The target is a bacterial endonuclease.

Target sequence: MNRVLKIYDALYKYYGPQSWWPGDDWFEVTIGAILTQNTSWKNVEKAIENLKVEGVLSPQKLCDLEENRLSNLIKPAGFYNVKSKRIKNFLNWLKQYDFDLEKIKEKDFLRLRDELLSIKGIGNETADSILLYAFEYPIFVVDAYTKRMFKRLGLVDSDTYEKVQTFFEDNLKRDLKLYNEYHALIVKHSKDICKKTPKCDDCFLKEECSYYLEQKNKR

Starting minibinder: NPLNTPQGKADRKDMFKQIDNATEDEDYKRVLKTAYIIIKEAGFTENEIAEFLVAYLEYIKGKGLETPEELVAAFETMYAELLAERAAQ

Backbone model:
Amino acid sequence: MNRVLKIYDALYKYYGPQSWWPGDDWFEVTIGAILTQNTSWKNVEKAIENLKVEGVLSPQKLCDLEENRLSNLIKPAGFYNVKSKRIKNFLNWLKQYDFDLEKIKEKDFLRLRDELLSIKGIGNETADSILLYAFEYPIFVVDAYTKRMFKRLGLVDSDTYEKVQTFFEDNLKRDLKLYNEYHALIVKHSKDICKKTPKCDDCFLKEECSYYLEQKNKR
Amino acid sequence: NPLNTPQGKADRKDMFKQIDNATEDEDYKRVLKTAYIIIKEAGFTENEIAEFLVAYLEYIKGKGLETPEELVAAFETMYAELLAERAAQ
């Protein structure tokens, strides 16, 4: 069992399943992925609830909704004028496929990913979150937590999104549930223990962590 | 001073709440709030400021910038670009 998979098993044993990403269908999950940019999930839940109560959380209805009205409904998610533009940009892209996920899935995966990345306001992390969680393509999602945690562990030495993503994908079976749960567990550990000022004395990974061992030697 | 009007005070409270929800990093909160004040006093609209703050936050998070010196340098570079864009209009 390689070290990347051993770390997954340790995280899973300690924290349990995270059950990411809650949502009723692929469209709700996609909108949630855009809304969660730079905010908490509880704030996204409030914004999603507003959209549901208004009866507009479906591709055609949200596409037709006036942008200022959309901004008002998603205010709980913060940066709501920026996010409303990003959602509209995504919906304009989705409209090219008649809002039909089956038509989208006919595209070659690499071309599909490139199209998502071309949408203004949709970067690597959000595009791959949509692909993984909403479109159910097994692609590993990398965020700032992933980069910091695995650099500290001594397993990656690059800040490049693609190099870190490739490192995980080369060391893990290409499995939708594994990628989903690993991403969620990394976020959990990074918020609870491996923070900006990390709680290394409480970390169950510390005995094989380069960052901890280097700090211990400097004492 | 645009920050001292009743509307300016309300706008600042709303934006500071958005900033507080956007990150748990206290250094990031501080530089984003300082950036808001500077850009607001320069006469930019709430929408222009929000777009700047999101871009700045995404940049510093993506680069993993941590020290005050790194955060200020990134702000000065991006703010100079914002000012240049306004001057070109």

None of these binders has been made or tested, so every structure and binding effect is a prediction.

## A50I

The starting design is the first template, the best design so far against which a variant is judged. Its A50, in helix 3, only grazes the target's F79 and V82. In comparison to the template, the binder carrying A50I shows a large loss of predicted affinity. Isoleucine still makes only glancing contact, now also with target N81. A branched side chain may fit poorly here, but the contacts don't explain so large a drop.

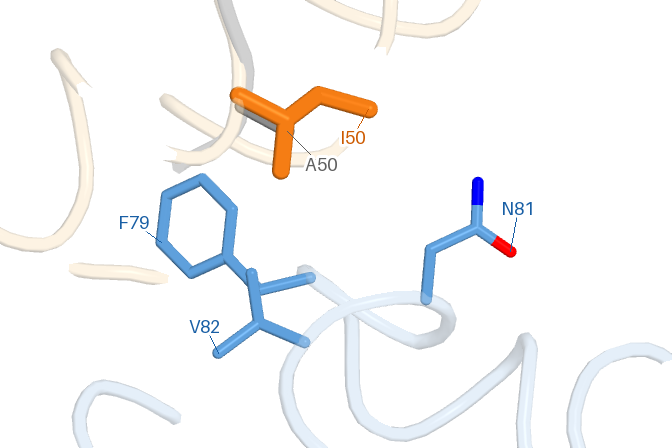
A50I beside target F79, N81 and V82, with the old side chain in gray, the new one in orange and target residues in blue. Dashes in these pictures mark polar contacts in a single prediction; the text counts only contacts that most of the models share.

## L57K

Further along helix 3, the binder's L57 rests against target N38. Next to the template, the L57K variant is predicted to bind far worse. No reliable bound arrangement emerges, which suggests that a charge is a poor substitute for leucine's nonpolar surface here.

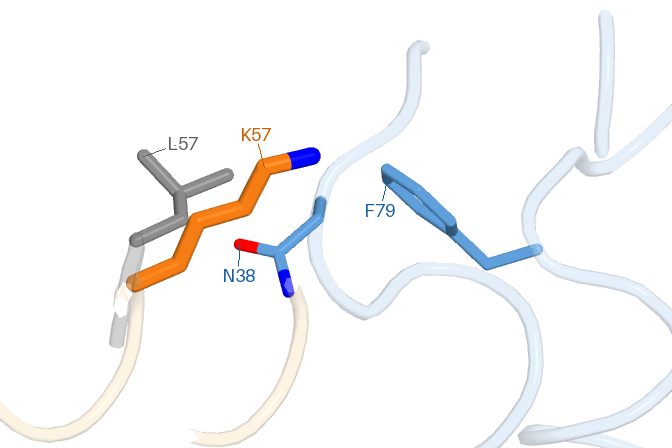
L57K overlaid on the template's pose, with target N38 and F79.

## A22L

In binder helix 1, A22 tucks against target N38 and F79. The A22L form performs far worse than the template in the predictions. Its placement on the target becomes uncertain, probably because a space suited to a methyl group cannot hold leucine.

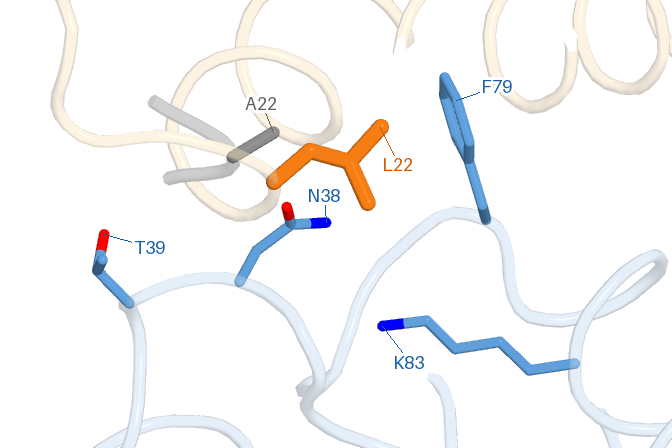
A22L with target N38, T39, F79 and K83.

## E58D

The binder's E58, in helix 3, hydrogen-bonds to target N38 and forms a salt bridge with target R86. The thing to know about E58D is that it leaves the predicted interaction about where it was. The shorter aspartate keeps the hydrogen bond and loses the salt bridge, so that bridge seems to contribute little. The template keeps E58.

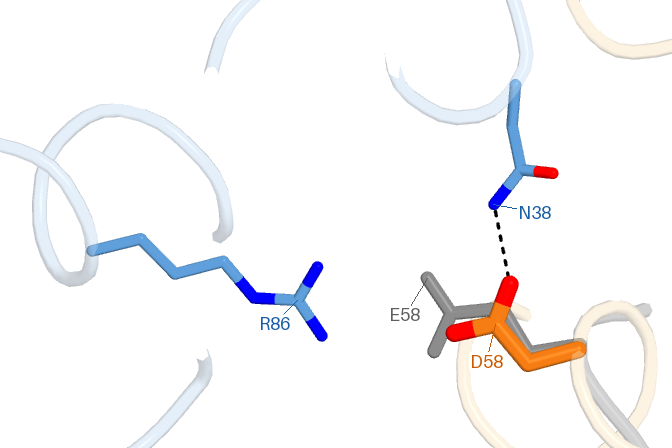
E58D with target N38 and R86.

## A22K

This mutation puts a long, positive side chain where the binder's alanine meets target N38 and F79. In the A22K variant, modelled binding is much weaker than in the template. There is no dependable pose to inspect. Lysine and leucine differ in charge but both outsize alanine, making bulk the likely shared problem.

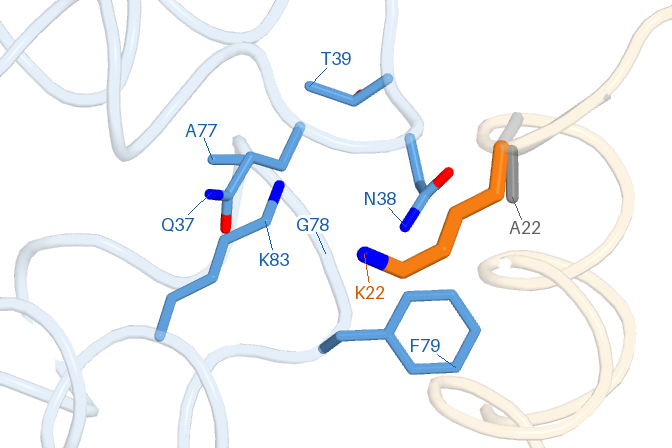
A22K overlaid on the template's pose, with target residues including N38, F79 and K83.

## M15R

M15R changes a binder methionine in helix 1 that just brushes target F79. The predicted outcome for binding is a steep decline. The variant cannot be placed on the target with confidence. Losing such a light contact hardly explains that, though a charge may be unwelcome beside the phenyl ring or may disturb the binder's own packing.

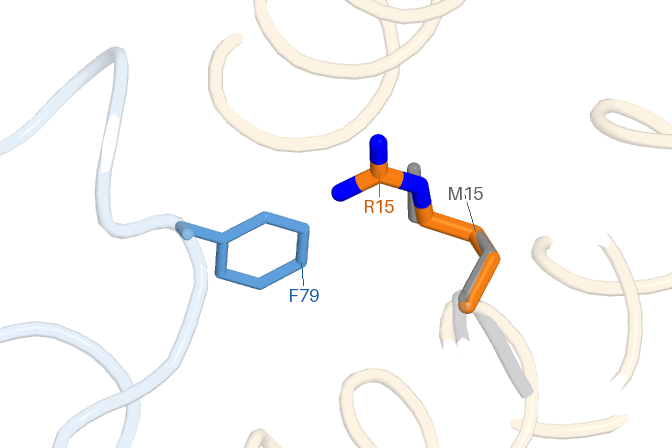
M15R overlaid on the template's pose, with target F79.

## E58M

Here methionine replaces the binder glutamate that links to target N38 and R86. In comparison to the template, the binder carrying E58M shows essentially no change in predicted affinity. M58 only skims N38. Elsewhere, binder Q18 gains a hydrogen bond to target Y80, binder N21 gains a backbone hydrogen bond to target T39, and binder L53 settles against target F79. These may offset the lost polar contacts, or those contacts may matter little. The template is unchanged.

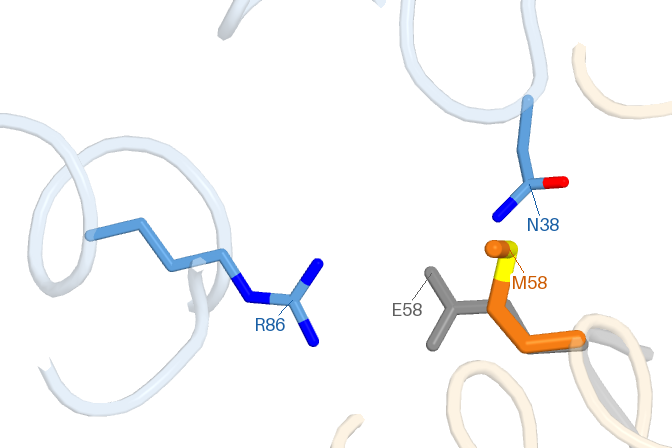
E58M with target N38 and R86.

## Q18R

The binder's Q18, in helix 1, lies against target G78 and Y80 and hydrogen-bonds to the backbone of target F79. Next to the template, the Q18R variant is expected to bind far worse. No convincing complex emerges. Arginine is longer and charged, and its side chain cannot accept hydrogen bonds, so it probably cannot reproduce glutamine's fit against this backbone.

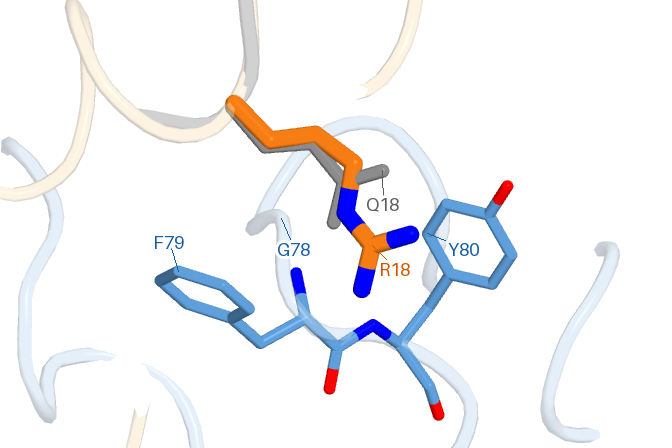
Q18R overlaid on the template's pose, with target G78, F79 and Y80.

## V54L

In helix 3, binder V54 sits against target F79 and V82. The V54L form is predicted to perform worse than the template. Leucine keeps those contacts and reaches target N38 and R86, while binder E58 loses its hydrogen bond to N38. The extra bulk seems to crowd a spot that valine already fills.

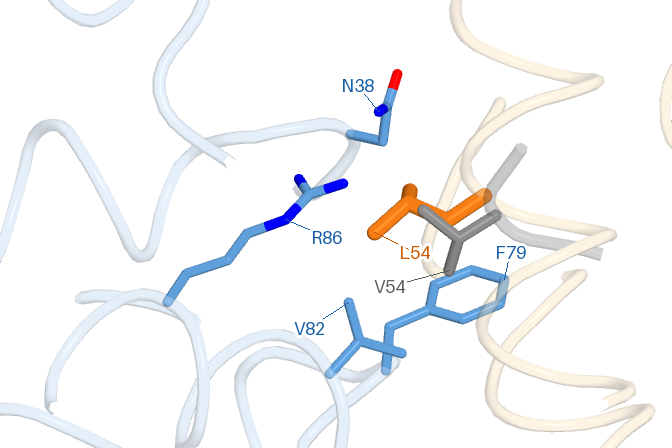
V54L with target N38, F79, V82 and R86.

## G64L

The binder's G64, in the loop after helix 3, has no steady contact with the target. G64L strengthens the predicted interaction. Leucine lies against A144, K147 and R148 on a target helix. Lysine and arginine have hydrocarbon stems beneath their charged tips, and together with alanine these likely offer a nonpolar patch that glycine cannot reach. This variant becomes the template.

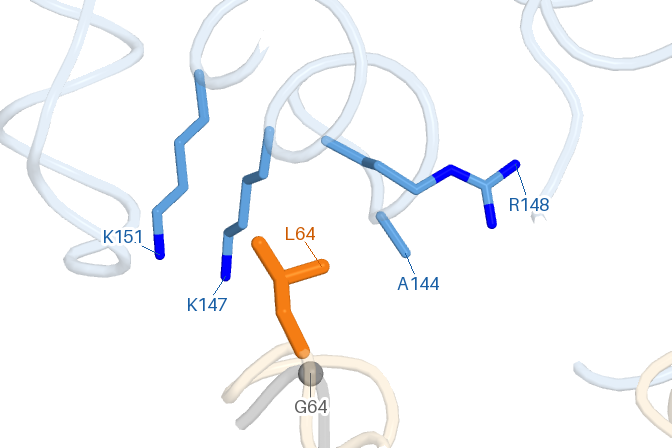
G64L with target A144, K147, R148 and K151.

## D14Y

Back in helix 1, binder D14 hydrogen-bonds to target Y80. In the D14Y variant, computed binding is weaker than in the new template. Tyrosine leans on Y80 without the hydrogen bond, and binder Q18 gains contact with target F79. The added packing apparently does not make up for the lost polar interaction.

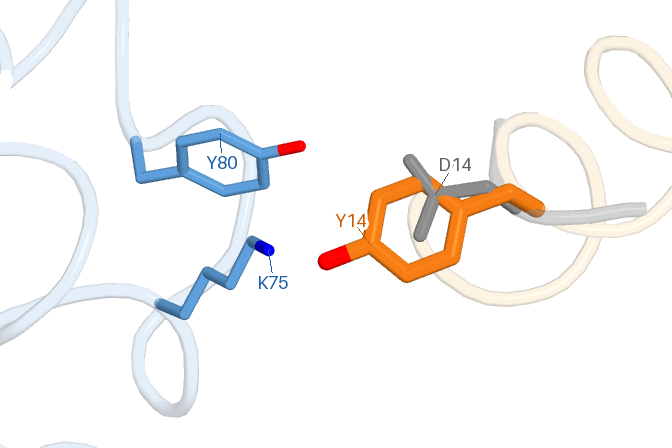
D14Y with target K75 and Y80.

## L64Q

L64Q puts a polar amide in place of the binder leucine covering target A144, K147 and R148. The predicted outcome is a decline in binding. Glutamine still touches K147 and R148 and hydrogen-bonds to the backbone of A144. That bond probably does not repay the cost of pulling an amide out of water and giving up leucine's nonpolar contact.

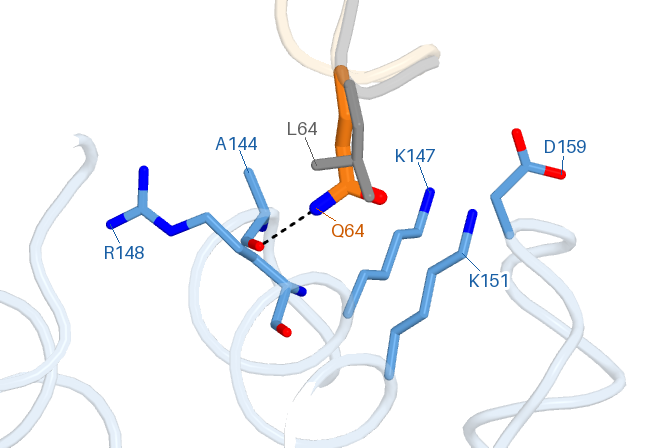
L64Q with target A144, K147, R148, K151 and D159.

## E58V

Valine now replaces binder E58, the partner of target N38 and R86. In comparison to the template, the binder carrying E58V shows a loss of predicted affinity. V58 scarcely reaches N38, and binder N47 loses its hydrogen bond to target N81. Methionine gave up glutamate's polar contacts without penalty on the earlier template, so the cause may be valine's branching next to the backbone, which helices tend to disfavor.

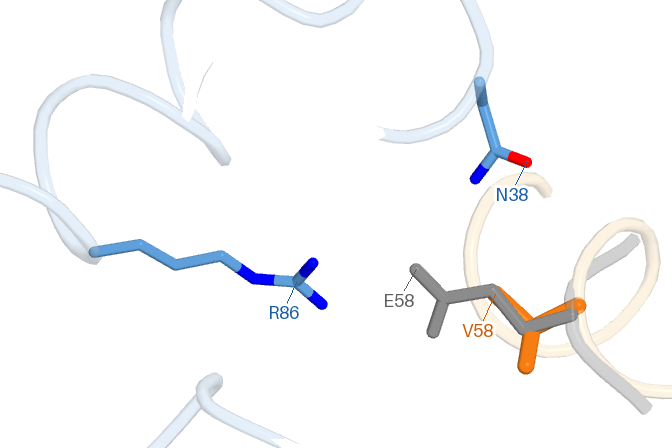
E58V with target N38 and R86.

## A50L

This mutation enlarges the binder alanine that grazes target F79 and V82. Next to the template, the A50L variant is predicted to bind far worse. Leucine makes fuller contact with both, and binder Q18 and I19 gain contact with F79. However, the binder's A22 pulls away from target N38, its D25 stops packing against target K196, and its N47 loses the hydrogen bond to target N81. Taken with A50I, this suggests that bulk here upsets how the binder sits.

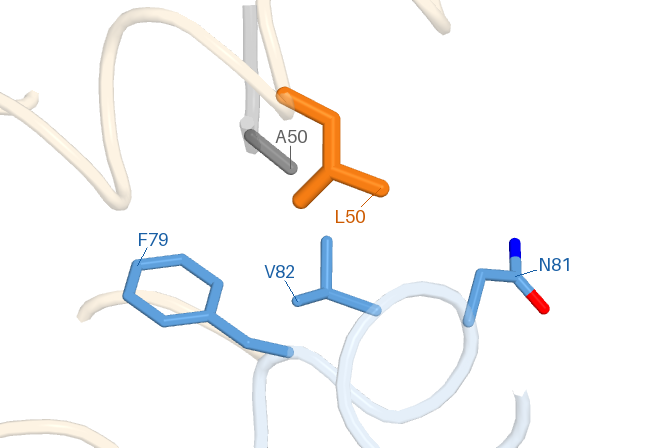
A50L with target F79, N81 and V82.

## L64M

Methionine takes the place of binder L64, which rests on target A144, K147 and R148. The L64M form performs about on a par with the template in the predictions. It keeps contact with K147 and R148, though not A144, consistent with a patch that accepts more than one sizable nonpolar side chain. Leucine stays in the template.

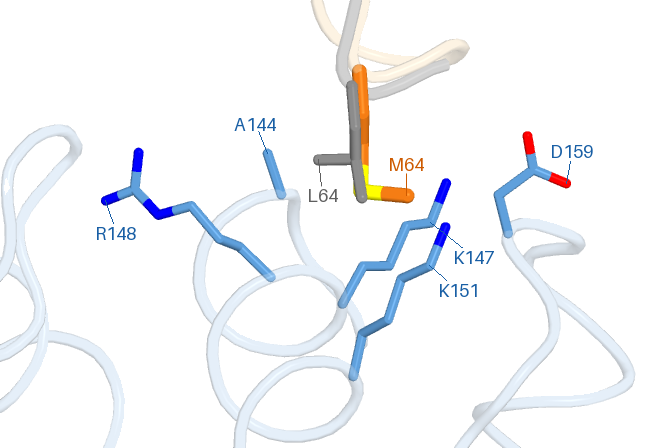
L64M with target A144, K147, R148, K151 and D159.

## A22R

Arginine replaces the small binder residue nestled against target N38 and F79. The thing to know about A22R is that it greatly weakens the predicted interaction. On the target, R22 hydrogen-bonds to the backbone of Q37 and presses against G78, F79 and K83, bringing its positive charge close to that of K83. Binder D25, E51 and E58 each lose contact of some kind with the target. Repulsion may contribute, but size is the simplest explanation covering leucine, lysine and arginine alike.

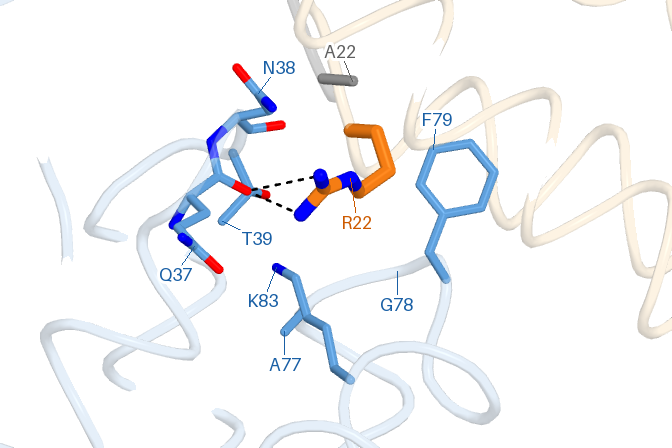
A22R with target residues including Q37, G78, F79 and K83.

## N21L

The binder's N21, in helix 1, lightly touches target N38, T39, S40 and N43. In the N21L variant, predicted binding is stronger than in the template. L21 rests on target G78, and its backbone hydrogen-bonds to target T39. Binder M15 and Q18 close in on target F79, and Q18 adds a hydrogen bond to the backbone of target Y80. Leucine may cover the surface that glycine leaves exposed, helping helix 1 sit more snugly. This mutation is kept.

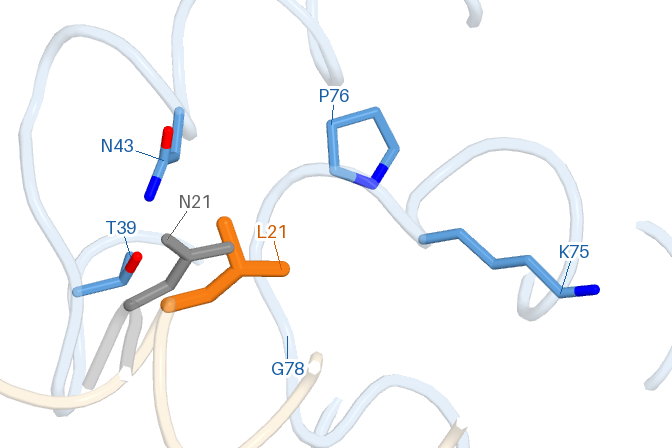
N21L with target T39, N43, K75, P76 and G78.

## What the predictions favor

The best design is G64L+N21L, which has a confidently modelled interface and is predicted to bind far better than the start.

Final sequence: NPLNTPQGKADRKDMFKQIDLATEDEDYKRVLKTAYIIIKEAGFTENEIAEFLVAYLEYIKGKLLETPEELVAAFETMYAELLAERAAQ

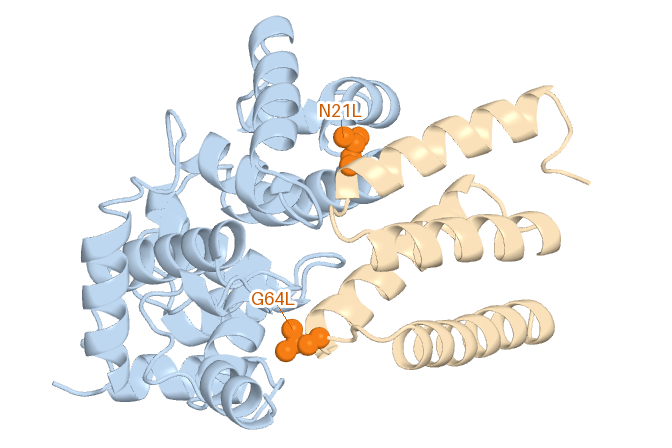
The final complex, with the target in pale blue, the binder in pale orange and the G64L+N21L side chains as orange spheres.

The modelled interface centers on the target's N38 and its stretch from G78 to V82. Binder M15, Q18, A22, L53 and V54 gather around target F79, while binder L57 rests on N38. The predictions favor nonpolar side chains at binder positions 15, 54 and 57, alongside the hydrogen bonds of D14 and Q18. They also favor leucine at 21, over target G78, and leucine or methionine at 64, against target K147 and R148. Salt bridges from binder D25 and D27 to target K196, and from binder K63 to target D159, are present, but no variant tests them directly.

Binder position 58 is more forgiving, accepting glutamate, aspartate or methionine, though not valine. Elsewhere on the binder, the predictions argue against positive charge at 15, 18 and 57, tyrosine at 14 and glutamine at 64. Where the binder already lies close to the target's F79, they favor staying small: keep alanine at 22 and 50 and valine at 54, even when a larger side chain would touch more of the target.